The starting design is a nanobody set against a YciI family protein from Pseudomonadota. All structures here are computed, and every shift in binding comes from prediction, not measurement.

Target: MLYVVTLTYSKPKDVVAAHLDSHKAWLVRCIQSGHILAAGPMEAGNAGIIIATSESRHELDALLQQDSFHQNGLVDYDIRAFSPALRAEDFPAAWAADAKPVPVAHKG

Starting design: QVQLQESGGGLVQAGGSLRLSCAASGNTFYTILMGWYRQAPGKEREFVAAITDVGFAVYADSVKGRFTISRDNAKNTVYLQMNSLKPEDTAVYYCASGTHRYWGQGTQVTVSS

A model of the two together, with the target as the first chain:
């Protein structure tokens, strides 16, 4: 199961910025553990996105509780789960084991 | 890579208690979240409990108030204290670390009525 997690900031940017280093450190740990695929700010708006995988929603919720943004009440979460049916061939199979790989077109 | 070894399973009468252990070795980045899942014969594997390396714990509704997950970070070991056991708790219990790629071999828990 993959999860799209949207974190919408509910506090002023300077309050959020005070916790950014601890938030990034938490993201790095979760990437290294294999729970997070990618994370970054939304191009527009006052929010960030995390692409995650977890064996269960329970485990995802526990990981999110470690995030300093959660602990300090700086964000509201929107969490959307999906089961990948298709994946690009180069997308790691471990993150979408049941998805059908689709070959990527090459420019010569 | 991480290796996981479960212990502490066995046969117990209903209402009894067991304590499971799971020792992790290898890359500690895969132990930020550790947990327990179980599988009864003819059923799918189900979530039981999980704990983060800073102590946040979550439980399946079916075990809340009866089971307690804990960990000793110095030993890189996670424990599941199972109290007030019921026949429906009979299953193979699996320790898990990181994503579902790191599983122990499982330990049998049998609760007789």
């Amino acid at each position: 199961m993959l999860y799209v997690v949207t974190l919408t900031y509910s506090k002023p940017k300077d309050v959020v910025a005070a916790h950014l280093d601890s938030h990034k450190a938490w993201l790095v740990r979760c990437i290294q553990s294999g729970h997070i695929l990618a994370a970054g700010p939304m191009e527009a708006g006052n929010a960030g996105i995390i692409i995650a995988t977890s064996e269960s929603r329970h485990e995802l919720d526990a990981l999110l509780q470690q995030d300093s943004f959660h602990q300090n009440g700086l964000v509201d979460y929107d969490i959307r789960a999906f089961s990948p049916a298709l994946r690009a061939e180069d997308f790691p199979a471990a993150w979408a084991a049941d998805a059908k790989p689709v070959p990527v077109a090459h420019k010569g | 890579q991480v290796q996981l070894q479960e212990s502490g399973g066995g046969l117990v009468q209903a209402g009894g208690s067991l304590r499971l252990s799971c020792a992790a070795s290898g890359n500690t980045f895969y132990t930020i979240l550790m947990g327990w899942y179980r599988q009864a014969p003819g059923k799918e594997r189900e979530f039981v409990a999980a704990i983060t390396d800073v102590g946040f714990a979550v439980y399946a509704d079916s075990v809340k108030g009866r089971f307690t997950i804990s960990r000793d970070n110095a030993k890189n070991t996670v424990y599941l204290q199972m109290n007030s056991l019921k026949p429906e708790d009979t299953a193979v219990y699996y320790c898990a670390s990181g994503t579902h790629r790191y599983w122990g071999q499982g330990t049998q828990v049998t609760v007789s009525s």

Residues are numbered sequentially along each chain, not by an antibody scheme. The binder's CDR1 rests on the target helix bearing Arg29, Gln32 and Ser33. CDR2 follows the target helix from His58 to Gln66, while CDR3 meets the loop at Gly34 and His35 and the strand at Thr53. The binder's framework residues Tyr37, Phe47 and Trp103 cover the target's Glu55, His58 and Glu59. Each candidate is built from and compared with the reference, the best design so far.

What happens with Leu33→Gln/Thr99→Tyr, in CDR1 and CDR3? The candidate scores below the reference, which stays. Leu33 lies against the target's His35, Glu59 and Leu63, and Thr99 against its Gly34, His35 and Thr53. One site turns polar and the other bulky, but no reliable pose emerges to show which matters.

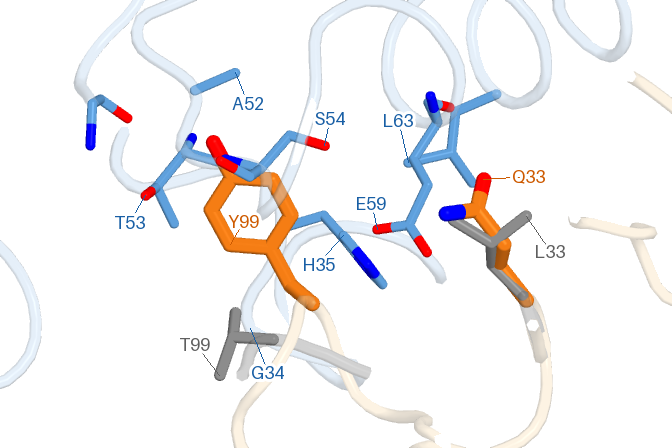
Leu33→Gln/Thr99→Tyr, laid onto the earlier pose near the target's His35, Thr53 and Leu63, with old side chains gray, new ones orange and target residues blue. Dashes in these pictures mark polar contacts in a single prediction; the text counts only contacts that most of the models share.

How does Leu33→Arg/Thr52→Leu fare? It is a poorer predicted binder and is dropped. Arginine puts a charge where leucine meets the target's Leu63, and Leu52 in CDR2 cannot repeat threonine's hydrogen bond to the target's Gln66. Either could hurt, though the pose is too uncertain to say.

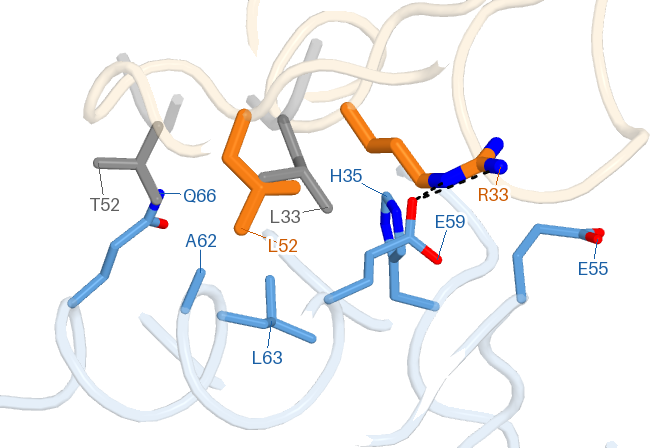
Leu33→Arg/Thr52→Leu near the target's Glu59, Leu63 and Gln66.

What about Gly98→Tyr/Thr99→Gln in CDR3? This candidate is expected to be a weaker binder, so the reference holds. The backbone of Gly98 hydrogen-bonds to the target's His35. Two larger side chains may crowd that close approach, but the model finds no dependable placement.

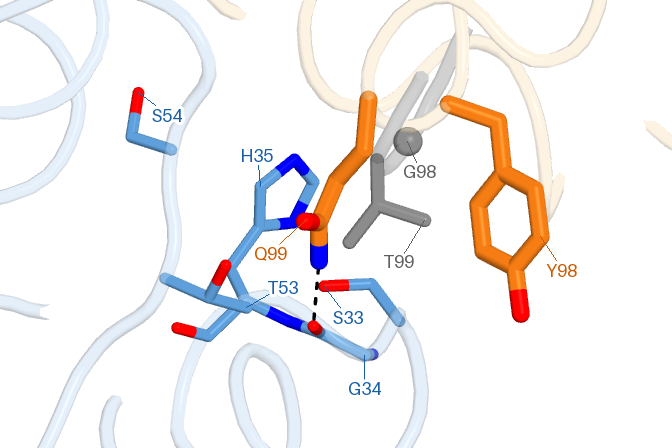
Gly98→Tyr/Thr99→Gln near the target's Gly34, His35 and Thr53.

And Gly98→His alone? It scores below the reference and is set aside. The pose is again uncertain, now from a single replacement. Glycine may supply the room or backbone flexibility needed beside the target's His35.

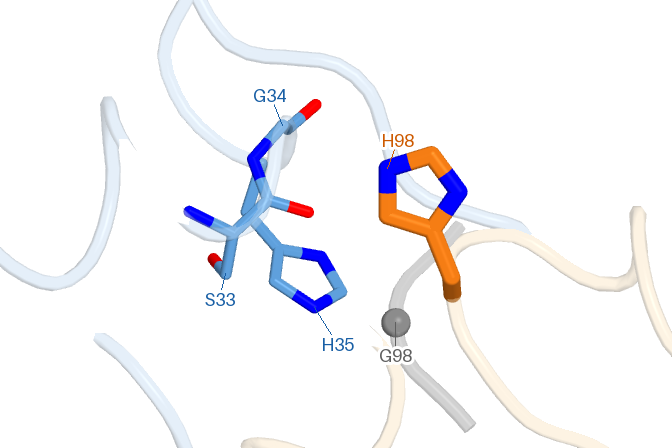
Gly98→His near the target's Ser33, Gly34 and His35.

What does Thr99→Ala do? It gives a better predicted binder, which becomes the reference. Alanine keeps threonine's contacts with the target's Gly34 and His35 but leaves Thr53. Binder Gly98 loses its hydrogen bond, His100 trades packing on the target's Glu55 for Trp95, and Arg101 gains a salt bridge to Glu55. The smaller side chain seems to let CDR3 resettle.

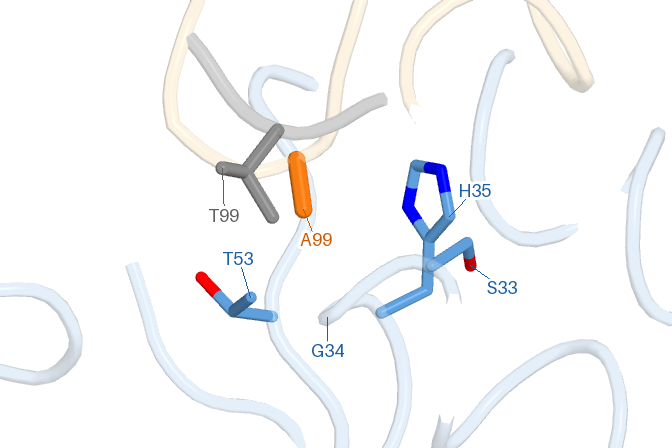
Thr99→Ala near the target's Gly34, His35 and Thr53.

How does Ala57→Thr in CDR2 compare? It scores about level with the reference and is not kept. Alanine has no steady contact and threonine only grazes the target's Gln65, so there is probably little to gain or lose.

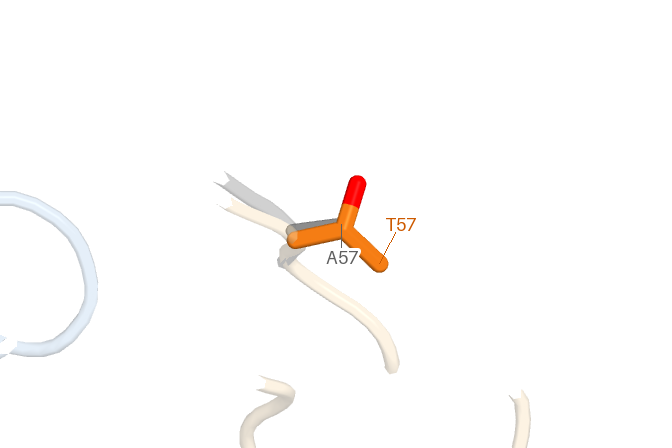
Ala57→Thr, with no target residue close enough to draw.

What comes of Leu33→Lys? The candidate is expected to be a much weaker binder and is discarded. No trustworthy pose remains, although the target's Glu59 might seem a natural partner for lysine. Together with the glutamine and arginine candidates, this suggests that position 33 needs a hydrophobic side chain against the target's Leu63.

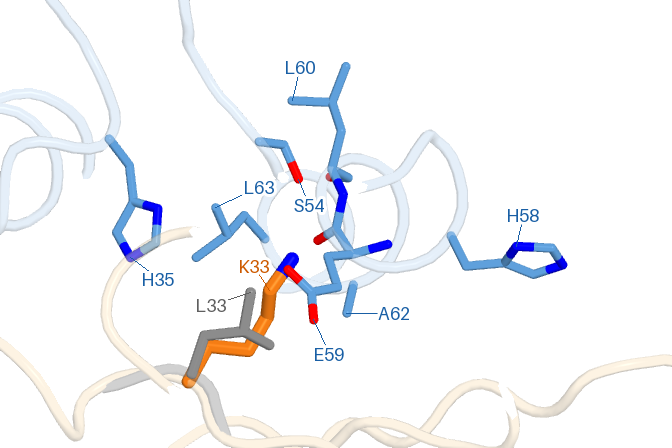
Leu33→Lys, laid onto the earlier pose near the target's His35, Glu59 and Leu63.

What is the effect of Tyr59→Gln in CDR2? Predicted binding is essentially unchanged, and the reference stands. Both residues merely brush the target's His58, so the aromatic ring apparently contributes little.

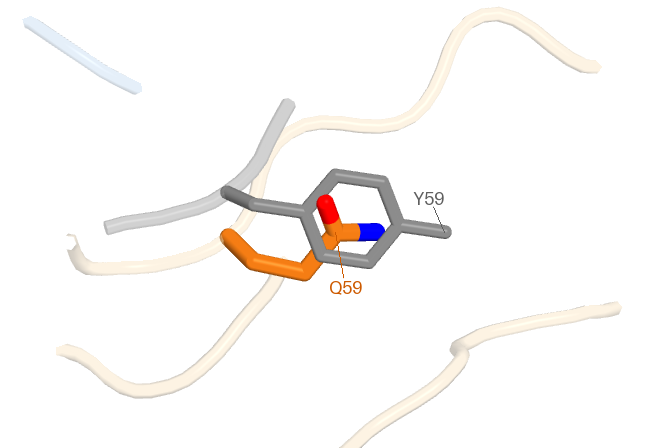
Tyr59→Gln, with no target residue near enough to show.

Where does Ile32→Leu/Val54→Gly land? It scores above the reference and takes its place. In the outgoing reference, Ile32 in CDR1 packs only against the target's Ser33, whereas leucine also reaches Arg29, Cys30 and Leu63. Gly54 in CDR2 gives up most of valine's contact with the target's Gln66. Binder His100 leaves the target's Trp95 for Glu55 and a hydrogen bond to Glu59, while Arg101 loses its salt bridge. Leucine's shape may fit better between the two helices, but the replacements cannot be credited separately.

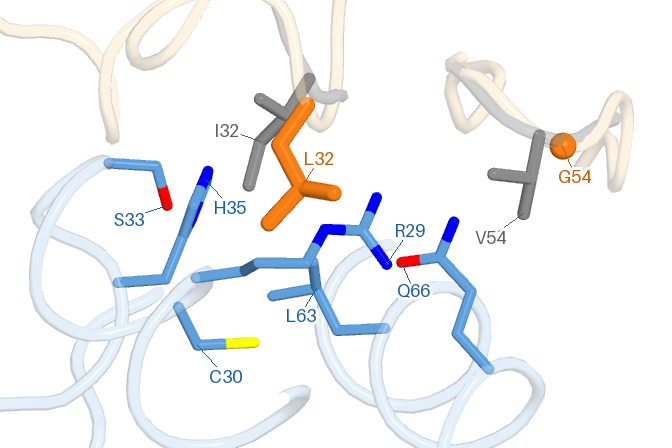
Ile32→Leu/Val54→Gly near the target's Arg29, Cys30, Leu63 and Gln66.

What follows from Leu32→Ala? The result is a poorer predicted binder, so leucine stays. Of leucine's contacts, only a faint touch on the target's Ser33 survives. Binder Asp53 also loses its salt bridge to the target's Arg29 and its hydrogen bond to Gln66, and a new backbone bond from Ala99 to the target's His35 does not compensate. Leucine appears both to fill space and to steady its surroundings.

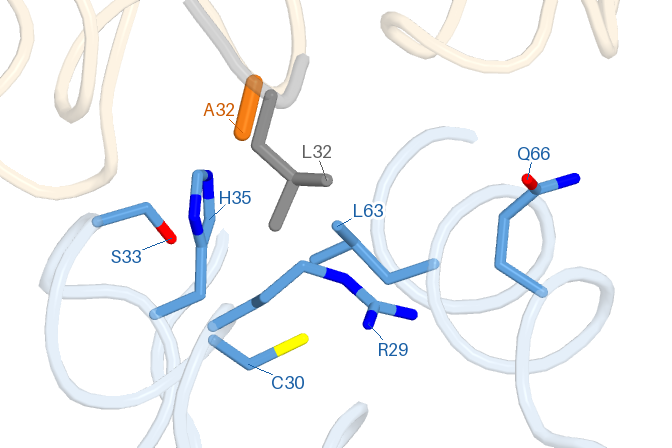
Leu32→Ala near the target's Arg29, Ser33 and Leu63.

How does Phe56→Trp/Ala99→Tyr turn out? It scores below the reference and goes no further. In CDR2, tryptophan keeps phenylalanine's contact with the target's Gln65 but exchanges Ala62 for Gln66. Tyr99 leaves the target's His35 for Gly34, Thr53 and Trp95, and binder Ala50 comes off the target's Glu59. The larger rings may displace the loops, though neither is tested alone.

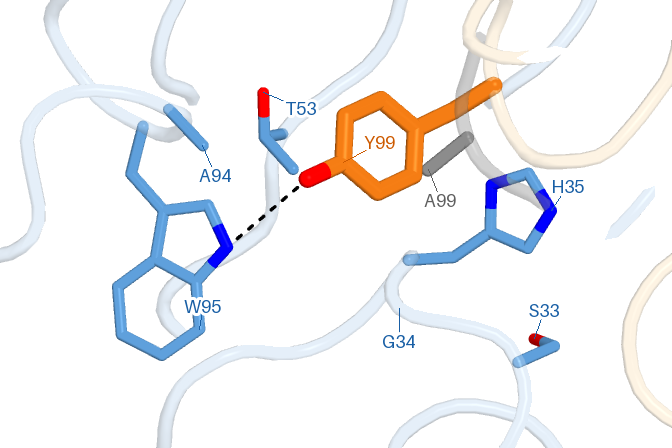
Ala99→Tyr near the target's Gly34, His35, Thr53 and Trp95.

What about Gly98→Gln? This is expected to be a weaker binder, and glycine is retained. Glycine only skims the target's Ser33, and glutamine only skims His35, but the neighbouring binder residue Ala99 loses its packing against His35. As with tyrosine and histidine, a side chain here may disturb how the loop lies.

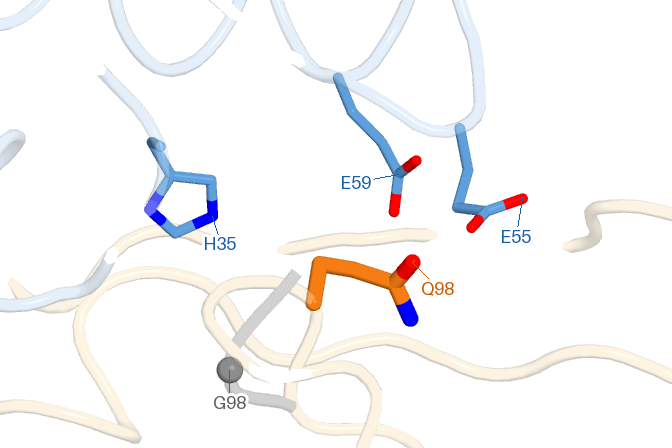
Gly98→Gln, with the old binder laid onto the new pose, near the target's His35, Glu55 and Glu59.

What does Val58→Ser in CDR2 bring? The candidate is a better predicted binder and is carried forward. Valine packs against the target's His58 and Ala62; serine leaves Ala62 but stays on His58 and hydrogen-bonds to its backbone. Binder Thr52 gains contact with the target's Leu63, while Ala50 loses Glu59. A small hydroxyl-bearing side chain seems to suit the start of this helix, where backbone groups can lack partners.

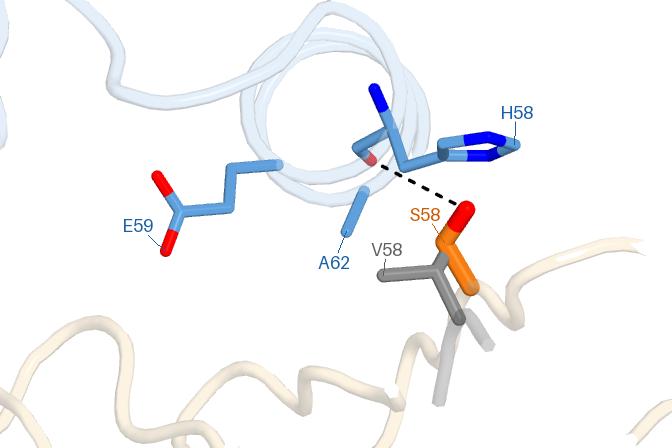
Val58→Ser near the target's His58, Glu59 and Ala62.

How does Phe29→Thr/Leu32→Trp in CDR1 perform? It scores below the reference and is not adopted. Threonine meets the target's Gln32 as phenylalanine does. Tryptophan keeps leucine's contacts with the target's Arg29, Cys30 and Leu63, adds Trp26 and Gln66, and hydrogen-bonds to Ser33. Binder Ala57 gains a backbone bond to the target's Gln65, but Thr52 stops packing against Gln66. These largely richer contacts do not explain the result; crowding at 32 or the missing ring at 29 could be responsible.

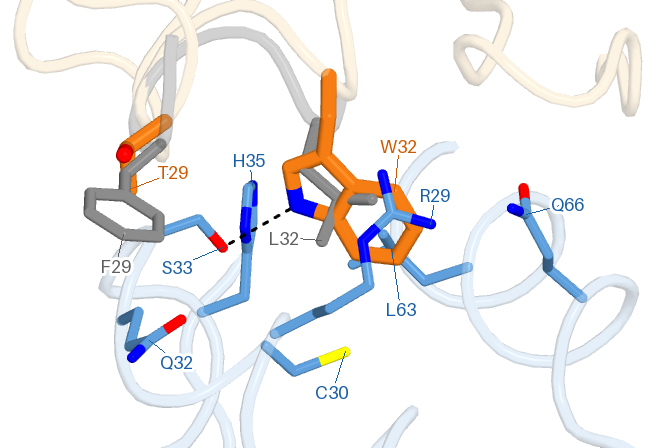
Phe29→Thr/Leu32→Trp near the target's Arg29, Gln32, Ser33 and Leu63.

And Ser58→Leu/Tyr59→Asn? It is a far poorer predicted binder, leaving the reference in place. Leucine packs against the target's His58 and Ala62, much like the earlier valine, but serine's hydrogen bond disappears. So does the backbone bond that binder residue 59 now makes to the target's His58. Binder Thr52 also comes off the target's Leu63, and Phe56 shifts from Gln66 to Ala62. Losing the polar attachment to His58 is a plausible cause, though both replacements may contribute.

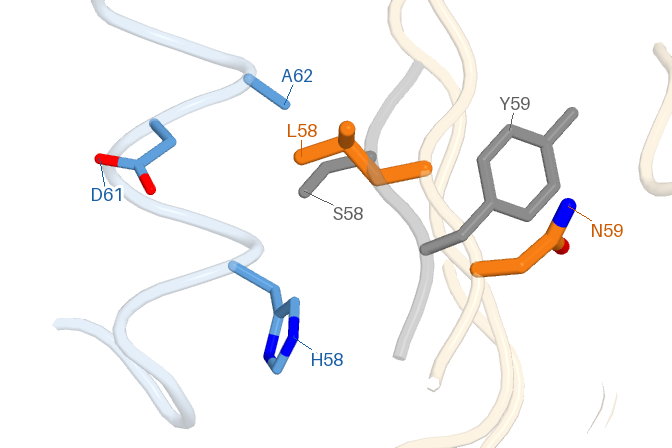
Ser58→Leu/Tyr59→Asn near the target's His58, Asp61 and Ala62.

What does Ala57→Thr do in the current reference? The two score about the same, and alanine remains. Either residue lightly touches the target's Ala62 and Gln65, consistent with a peripheral position. Binder Leu33 loses contact with the target's His35 at no evident cost.

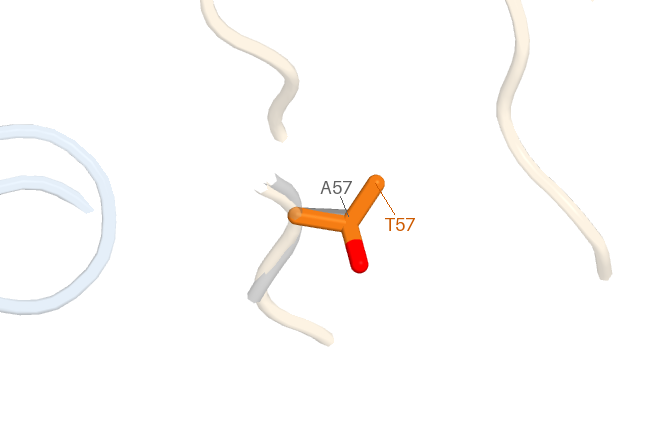
Ala57→Thr in the updated design, with no target residue within drawing range.

What happens with His100→Gly in CDR3? The candidate is expected to be a stronger binder and becomes the reference. Histidine packs against the target's Ser54 and Glu55 and hydrogen-bonds to the Glu55 backbone, while glycine scarcely reaches Glu55. Three other binder residues gain: Tyr37 hydrogen-bonds to the target's Ser56, Ala99 meets Thr53, and Arg101 bonds to the Gly34 backbone. In exchange, Leu33 leaves the target's His35, Phe47 leaves Glu59, and Tyr59 loses its bond to His58. Removing the side chain may let its neighbours seat more favorably.

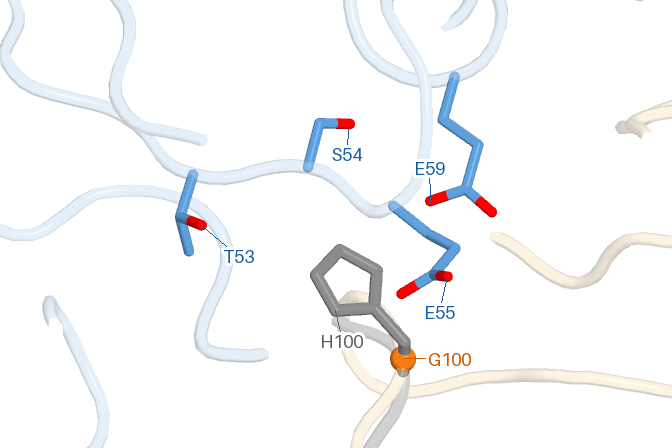
His100→Gly near the target's Thr53, Ser54, Glu55 and Glu59.

The best design overall carries Ile32→Leu/Val54→Gly/Val58→Ser/Thr99→Ala/His100→Gly. It is a far better predicted binder than the start, with a confidently modelled interface.

Final design: QVQLQESGGGLVQAGGSLRLSCAASGNTFYTLLMGWYRQAPGKEREFVAAITDGGFASYADSVKGRFTISRDNAKNTVYLQMNSLKPEDTAVYYCASGAGRYWGQGTQVTVSS

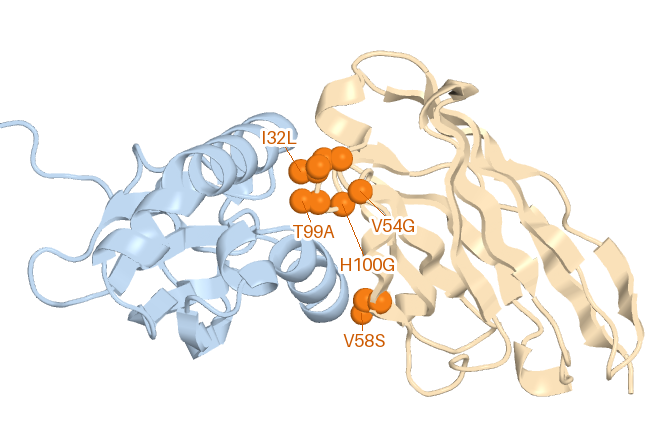
The final complex, with the target pale blue, the binder pale orange and side chains that differ from the start as orange spheres.

For this target, the predictions favor medium-sized hydrophobic side chains at binder positions 32 and 33, both leucines reaching the target's Leu63. They favor a small hydrogen-bonding residue at 58, facing the target's His58, and a compact Gly98, Ala99, Gly100 stretch in CDR3. Binder positions 57 and 59 tolerate the single replacements tried.

Polar contacts complete the modelled interface, although their importance is not tested individually. Binder Asp53 pairs with the target's Arg29, Thr52 and Asp53 bond to its Gln66, Tyr37 bonds to its Ser56 and Glu59, and Arg45 forms a salt bridge with its Glu55.

The predictions argue against polar or charged residues at binder position 33, a side chain at 98, and shrinking 32 to alanine. Less certainly, since the evidence comes from paired replacements, they also disfavor bulk at 32, 58 and 99.